# Reading a Nanobody Interface on an Acyl Dehydratase

Let's begin with a lysine. It stands on a strand of our target, an acyl dehydratase from unclassified Gammaproteobacteria, and it is the only positively charged residue in the site. Our binder is a nanobody of 116 residues. Every structure and binding change we discuss is a computed prediction, not an observation.

Here is the target, possibly one domain of the protein: MTLLQDEINIGDSYQEQVCENLSRTQIVMYAGASGDYNPLHTDEIYTKEIAGYPSVFAHGMLSMGMTGKMLTNFVGDGNLTYYGVRFTAQVFPGATLTAKATITNIRDDNGTKIADLEISTLDQEGVEVIKGKASAKVN

And here is the starting nanobody: EVKLVESGGGLVQPGGSLRLSCAASGSTRDILTMGWYRQTPGKQRDLVADIFGEVVTNYGDSVKGRFTISRDNTKNTVYLQMNSLKPEDTAVYYCYGMDVNSQNYWGQGTQVTVSS

Predicted structure:
Amino acid sequence: MTLLQDEINIGDSYQEQVCENLSRTQIVMYAGASGDYNPLHTDEIYTKEIAGYPSVFAHGMLSMGMTGKMLTNFVGDGNLTYYGVRFTAQVFPGATLTAKATITNIRDDNGTKIADLEISTLDQEGVEVIKGKASAKVN
Amino acid sequence: EVKLVESGGGLVQPGGSLRLSCAASGSTRDILTMGWYRQTPGKQRDLVADIFGEVVTNYGDSVKGRFTISRDNTKNTVYLQMNSLKPEDTAVYYCYGMDVNSQNYWGQGTQVTVSS
């Protein structure tokens, strides 16, 4: 689904399951791709015994990237002009994530129509793991 | 397939309250967003409120502070508490749902009339 300049309204939304049964391998692959080797994501013994979490967990940026896939599907490639999030809970192996974007404002920026979006991503238990905002050009 | 059934509409005086309910049945496991749109004749449907999961809410500007959406996932039911009703709130109110496959579902609507 792509935003259409003439057919968008405040309150329009899109949601997508962006991850099913997150694997430890996927977290390891992201660590390699990003260069973020923080032991909270890579070292099960450290994370459980020193940091006090139930297991390693995903980089916030991995979850943000998966949420971003929903956004580009909603607004179209190349149209996203701002994307910012807070990481509001850890994402553990086994998680299934669903992301939603809602148009909260439509504005004109020097002849270009911009949609402002609120973003939320929930895990399988309904816990919000990402809360954020984005802006996109409307084609 | 998913079926949405609204209830709780009716006639109410200005300043009064109504509580709308919408029960989802069928293959409801993955309905993560539920909510309400309203429509007056000749106008587009407007978002009234929706709820993503049980806590992430969004409200239309004209109803903020007066309406409250809530959800009971054990009954697959969404509620809209409408307080301080105004004649401008008169409309057909449609229950709305969206599943994880981006499939949209609509109820058949319930009339709310705010009149002396």
């Amino acid at each position: 689904m792509t935003l259409l300049q003439d057919e968008i309204n405040i309150g329009d939304s899109y949601q997508e399951q962006v991850c099913e049964n997150l694997s430890r391998t996927q977290i390891v692959m992201y660590a390699g791709a990003s260069g973020d080797y923080n032991p909270l994501h890579t070292d099960e013994i450290y994370t459980k015994e020193i940091a006090g979490y139930p297991s390693v967990f995903a980089h916030g940026m991995l979850s943000m990237g998966m949420t971003g896939k929903m956004l580009t599907n909603f607004v179209g490639d190349g149209n996203l002009t701002y994307y910012g999030v807070r990481f509001t809970a850890q994402v553990f192996p086994g998680a299934t994530l669903t992301a939603k974007a809602t148009i909260t404002n439509i504005r004109d920026d020097n002849g270009t129509k911009i949609a402002d979006l609120e973003i939320s991503t929930l895990d399988q238990e309904g816990v919000e793991v990402i809360k954020g905002k984005a802006s996109a050009k409307v084609n | 397939e998913v079926k949405l059934v609204e209830s709780g509409g009716g006639l109410v005086q200005p300043g009064g309250s109504l509580r709308l309910s919408c029960a989802a049945s069928g293959s409801t496991r993955d309905i993560l967003t539920m909510g309400w749109y309203r429509q007056t004749p000749g106008k587009q449907r407007d978002l009234v409120a929706d709820i993503f999961g049980e806590v992430v809410t969004n409200y239309g500007d004209s109803v903020k502070g007066r309406f409250t959406i809530s959800r009971d996932n054990t009954k697959n039911t969404v509620y809209l508490q409408m307080n301080s009703l105004k004649p401008e709130d008169t409309a057909v109110y449609y229950c709305y749902g969206m599943d994880v496959n981006s499939q949209n579902y609509w109820g058949q609507g319930t009339q709310v009339t705010v009149s002396s």

Numbering runs sequentially along each chain, not by an antibody scheme. Our lysine is the target's K100. The nanobody's CDR2 meets it with D50 and F52, while CDR3 runs along the target's Y14, Q15 and Q17. All edits are to the nanobody, and we compare each trial with the reference, the best design so far.

## Trial 1: L32E/V100T

L32, in CDR1, rests against the target's T98, and V100, in CDR3, against its Q17. Following L32E/V100T, the binder is predicted to bind far less tightly. No reliable pose emerges. Both edits make a greasy contact polar, and we cannot yet separate them.

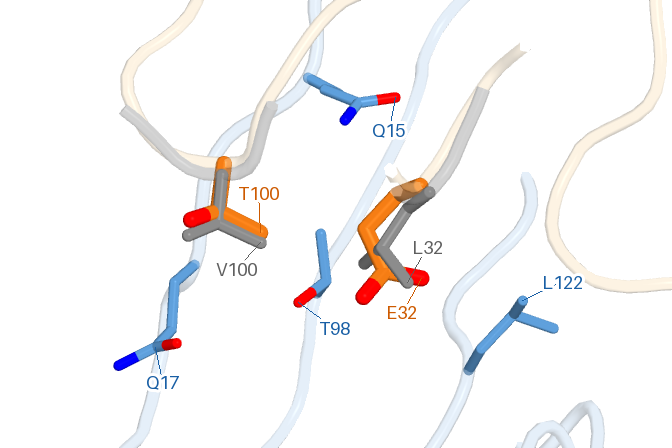
L32E/V100T laid onto the earlier pose near the target's Q17 and T98, with old side chains gray, new ones orange and target residues blue. The close-ups each come from a single predicted structure, whose polar contacts are dashed; the description keeps to bonds found in a majority of the models.

## Trial 2: V100T

Now only V100, the contact with the target's Q17, changes. This binder should bind about as avidly as the reference, which stays. Threonine, shaped much like valine, grazes the target's Q15, E16, Q17 and T98. That points to L32E in trial 1, perhaps because a charge is costly to bury there.

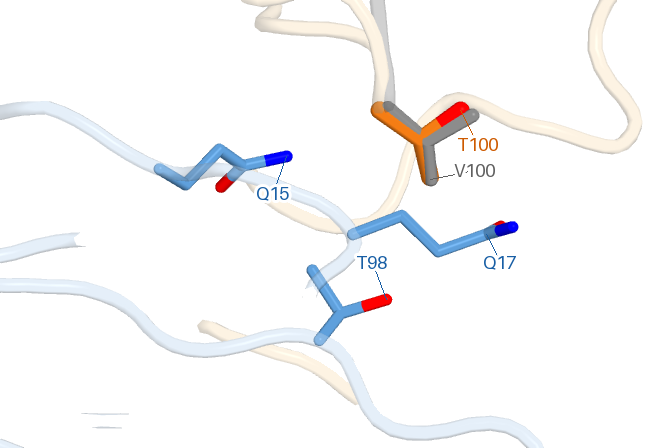
V100T beside the target's Q15, Q17 and T98.

## Trial 3: L32V/N58Y

L32 leans on the target's T98, while N58, in CDR2, only brushes its G11 and T102. Per the model, L32V/N58Y probably boosts affinity, giving us a new reference. Valine makes only light contacts, but tyrosine lies against the target's G11, T102 and T104. Glycine leaves room for a flat ring, a plausible source of the gain, though neither edit is isolated.

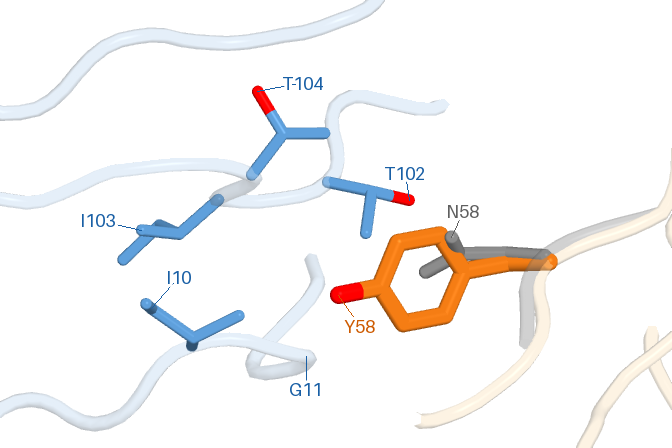
N58Y beside the target's G11, T102 and T104.

## Trial 4: F52I/S102Q

F52 covers the target's T98, A99, K100, S120 and L122. S102, in CDR3, touches the target's Y14 and hydrogen-bonds to its Q15 backbone. Given F52I/S102Q, the variant is expected to fall far short of the reference in binding. Its placement becomes uncertain. Isoleucine may cover too little, or glutamine may be too long for serine's bond.

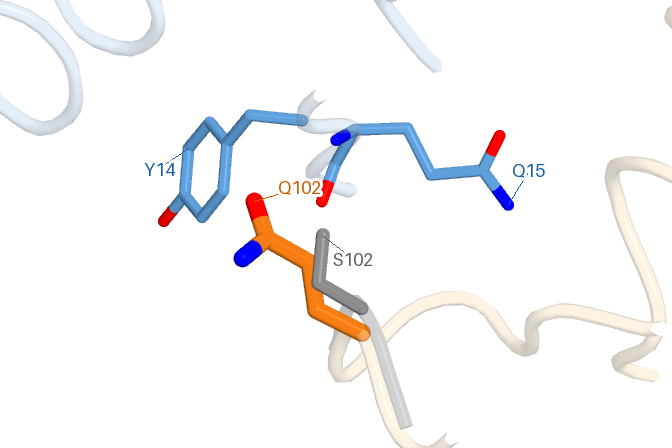
S102Q laid onto the earlier pose, by the target's Y14 and Q15.

## Trial 5: T33R/D99Y

T33, in CDR1, hydrogen-bonds to the target's Q15, as does the backbone of D99 in CDR3. Following T33R/D99Y, modelled binding is much weaker. The model finds no convincing complex, and either large side chain might crowd that glutamine.

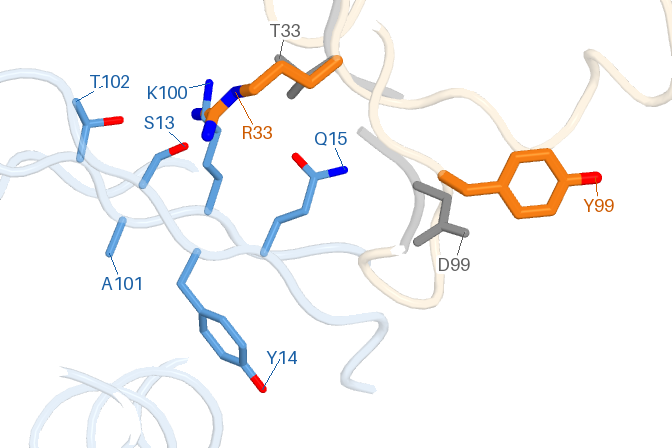
T33R/D99Y laid onto the earlier pose, near the target's Y14, Q15 and K100.

## Trial 6: N101S/Q103R

In CDR3, N101 skims the target's Q15, and Q103 has no lasting contact. The binder with N101S/Q103R should bind more avidly, and it becomes the reference. Neither new residue touches the target steadily, so the contacts leave this gain unexplained.

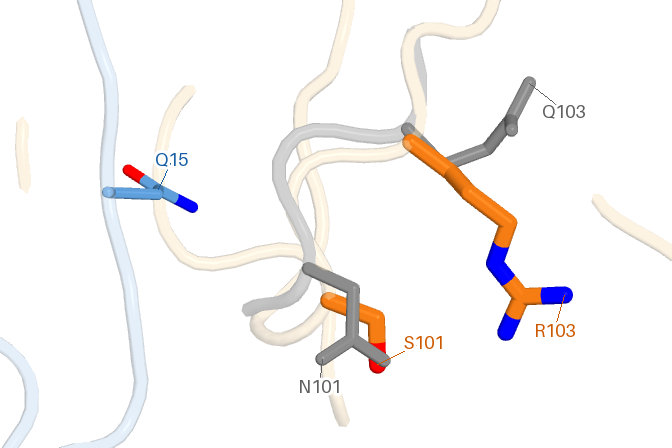
N101S/Q103R with the target's Q15.

## Trial 7: R29S/V55T

Neither R29 in CDR1 nor V55 in CDR2 holds a contact with the target. Per the model, R29S/V55T probably raises affinity, so we carry both forward. The new residues also stay clear of the target, and any effect is presumably indirect.

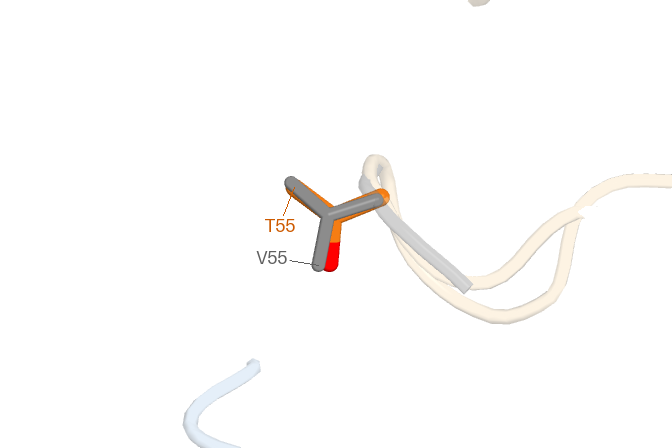
V55T, with no target residue close enough to draw.

## Trial 8: F52S

We return to F52, spread across the target's strands around K100. Given F52S, predicted binding falls far below the reference. No dependable pose remains. This single edit suggests that the ring supplies an anchoring surface serine cannot provide.

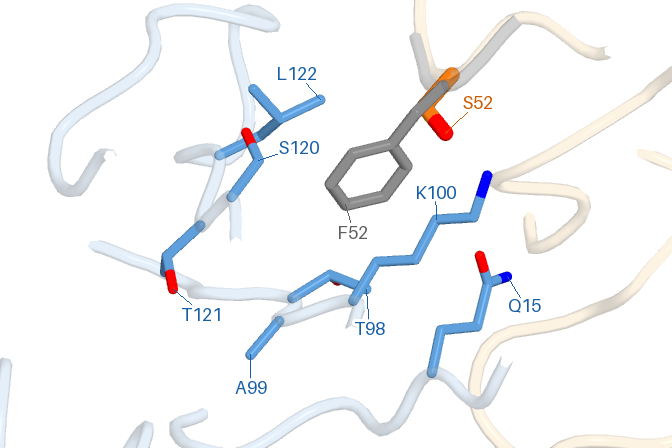
F52S laid onto the earlier pose, facing the target's T98, K100, S120 and L122.

## Trial 9: Y58Q/D99T

Y58 lies on the target's G11, T102 and T104, and D99's backbone bonds to its Q15. Following Y58Q/D99T, the binder is predicted to hold much less tightly. The backbone bond survives, and the nanobody's Y37 gains one to the target's G11 backbone. But glutamine keeps only the target's T102, so lost ring packing is a likely contributor.

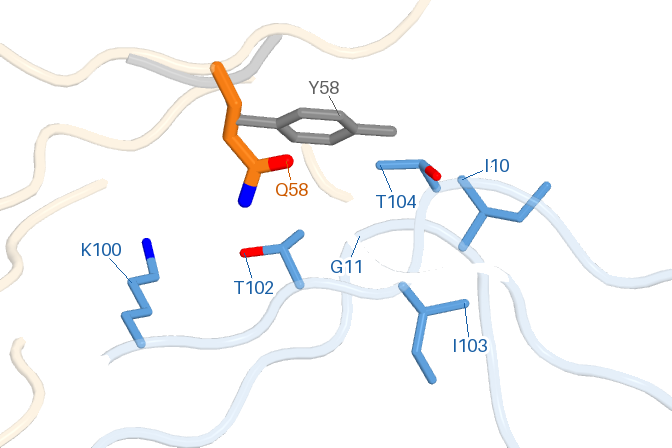
Y58Q near the target's G11, T102 and T104.

## Trial 10: V100T

In the present reference, V100 both touches the target's Q17 and pairs with it backbone to backbone. With V100T, the binder should bind about as avidly, and we keep valine. Both contacts persist, and the nanobody's Y37 adds a hydrogen bond to the target's D12. Similar shape seems sufficient here.

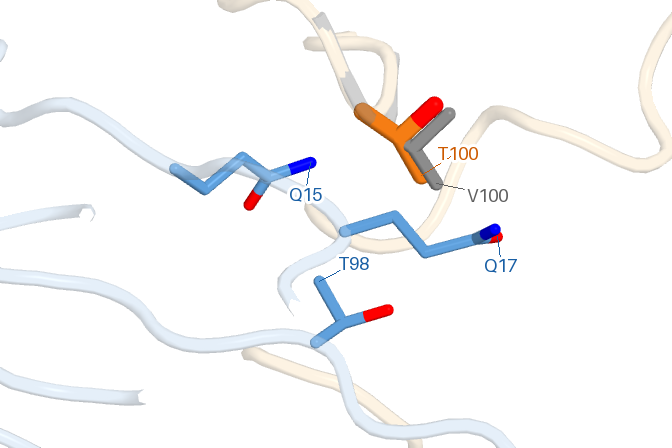
V100T alongside the target's Q15, Q17 and T98.

## Trial 11: V32Y/Y58L

V32 grazes the target's Q15, while Y58 spans its G11, T102 and T104. Per the model, V32Y/Y58L probably lowers affinity sharply. Y32 reaches the target's T98, and the nanobody's Y37 and M98 gain contacts with G11 and S13 respectively. Leucine keeps both threonines but loses the glycine. That loss, or bulk at position 32, may outweigh the additions.

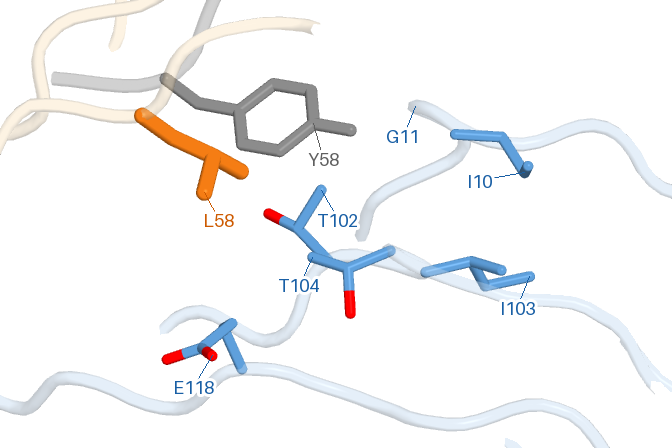
Y58L near the target's G11, T102 and T104.

## Trial 12: Y58W/S101G

Y58 has those same three partners, and S101 lightly touches the target's Q15. Given Y58W/S101G, the variant is expected to bind far more weakly. Tryptophan contacts the target's I10, G11 and T102 but leaves T104, and the nanobody's S102 loses its bond to the Q15 backbone. The larger ring may fit poorly, or glycine may loosen CDR3.

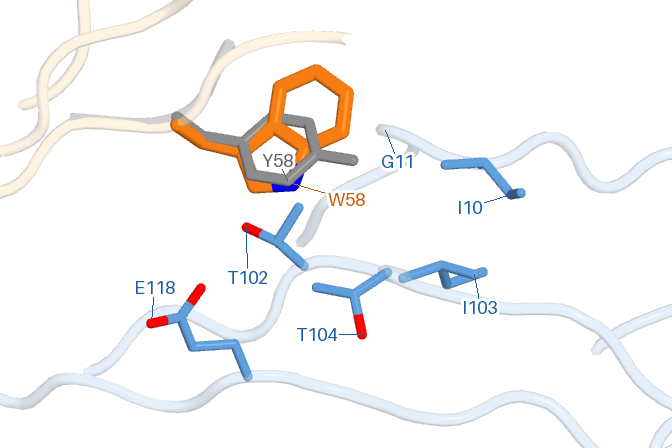
Y58W near the target's I10, G11 and T102.

## Trial 13: F52D

F52 sits against the target's K100 and its neighbours. Following F52D, predicted binding is far weaker. The model cannot settle on a pose. Aspartate could in principle pair with lysine, but charge apparently cannot replace the ring's broad surface.

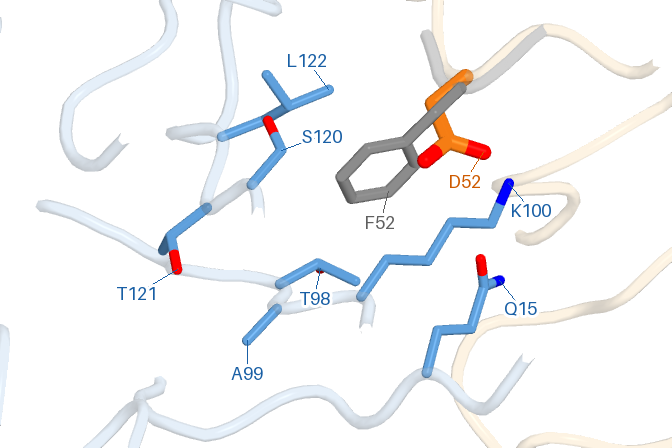
F52D laid onto the earlier pose, facing the target's T98, K100, S120 and L122.

## Trial 14: V32I

V32 makes only glancing contact with the target's Q15. The binder with V32I should bind about as avidly as the reference, so valine stays. Isoleucine brushes the target's T98 as well, seemingly too lightly to matter.

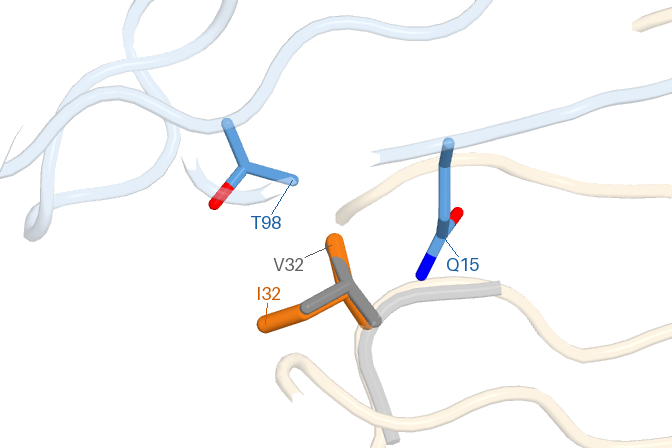
V32I beside the target's Q15 and T98.

## Trial 15: V32I/T33A

V32 skims the target's Q15, and T33 hydrogen-bonds to it. Per the model, V32I/T33A probably cuts affinity severely. No trustworthy pose is found. Since V32I alone changes little, we suspect T33A, which removes the hydroxyl available for that bond.

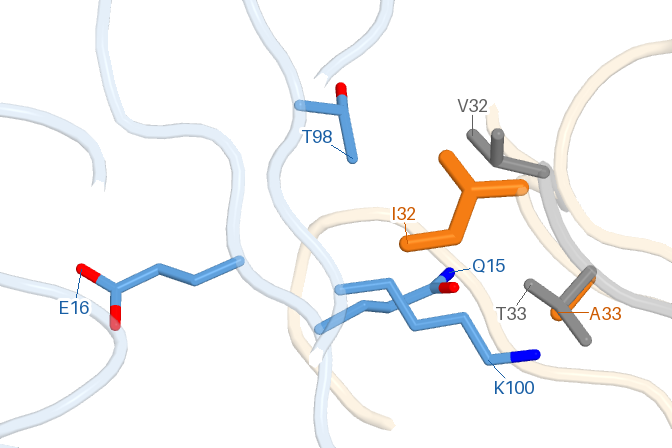
V32I/T33A laid onto the earlier pose, near the target's Q15, T98 and K100.

## Trial 16: Y96T/V100I

Y96, at the base of CDR3, has no steady target contact, while V100 holds the target's Q17. Given Y96T/V100I, expected binding drops far below the reference. Isoleucine preserves the Q17 contacts and T96 makes none, yet the nanobody's Y58 slips off the target's G11. Perhaps Y96 supports the loop, but the cause is unclear.

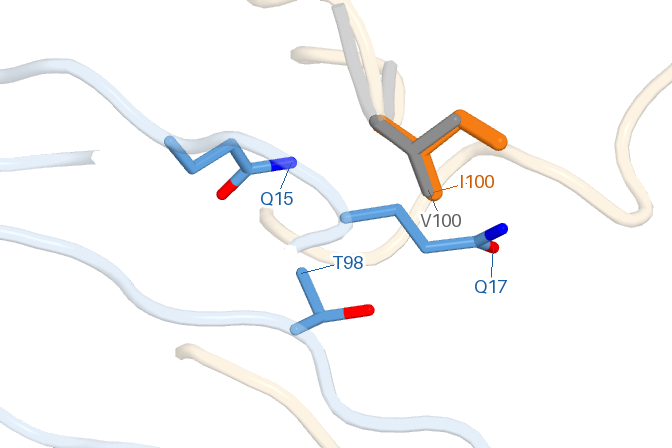
V100I beside the target's Q15, Q17 and T98.

## Trial 17: N104K

N104, in CDR3, makes no stable contact with the target. Following N104K, the binder is predicted to bind more tightly, and it becomes the reference. Lysine just reaches the target's S13, hardly a full explanation. Attraction to the site's acidic residues is possible, though no salt bridge appears.

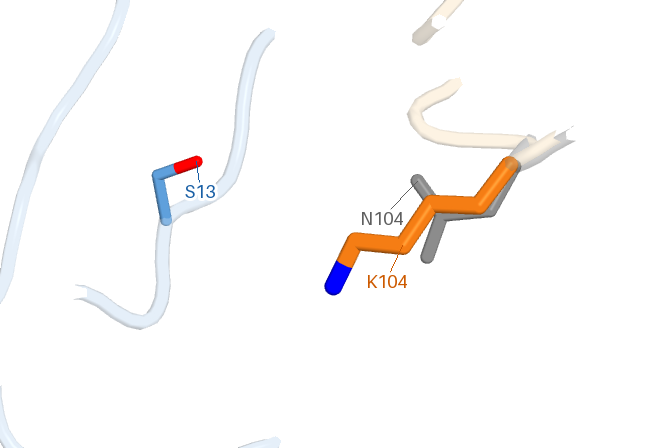
N104K near the target's S13.

## Trial 18: D50T/F52S

D50 forms a salt bridge with the target's K100, and F52 presses against that same lysine. The binder with D50T/F52S should bind far less avidly. Its position on the target is unresolved. F52S alone already does this, so we cannot tell what the salt bridge is worth.

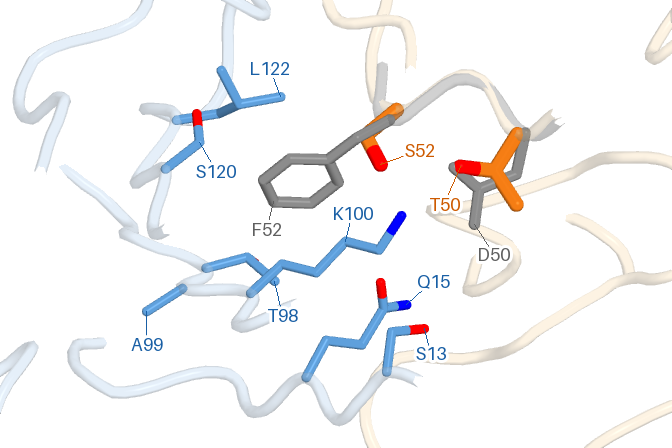
D50T/F52S laid onto the earlier pose, around the target's T98, K100 and L122.

## What the target wants

Our best design comes from trial 17 and carries R29S/L32V/V55T/N58Y/N101S/Q103R/N104K. It is predicted to bind far better than the start, with a confidently modelled interface.

Here is its sequence: EVKLVESGGGLVQPGGSLRLSCAASGSTSDIVTMGWYRQTPGKQRDLVADIFGETVTYYGDSVKGRFTISRDNTKNTVYLQMNSLKPEDTAVYYCYGMDVSSRKYWGQGTQVTVSS

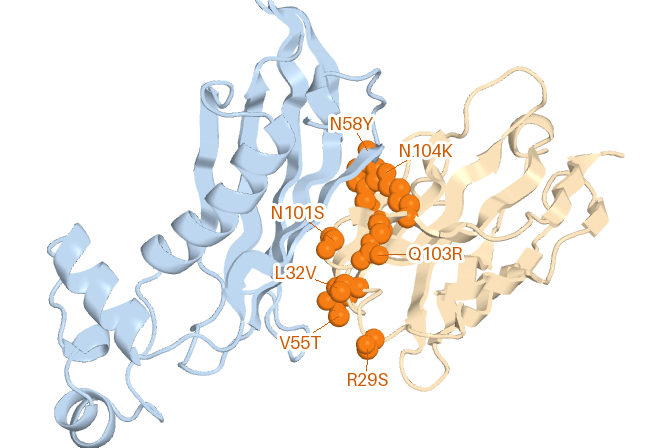
The final complex, with the target pale blue, the binder pale orange and side chains that differ from the start as orange spheres.

The predictions favor two aromatic rings in CDR2: F52 over the target's T98, K100 and L122, and Y58 over its G11 and T102. The nanobody's D50 stays paired with K100, and its framework L47 rests on G11, though neither is tested alone.

Around the target's Q15, they favor compact hydrogen-bonding residues, the nanobody's T33 and S102, along with backbone bonds from its M98 and D99. Nanobody position 100 takes valine or threonine against Q17, and position 32 takes a modest hydrophobe. Peripheral edits can help, for reasons the contacts do not reveal.

Above all, the predictions warn against replacing F52 with a small or charged residue. With less certainty, because the edits come in pairs, they also argue against a negative charge at 32, losing T33 or Y96, and exchanging Y58 for glutamine, leucine or tryptophan.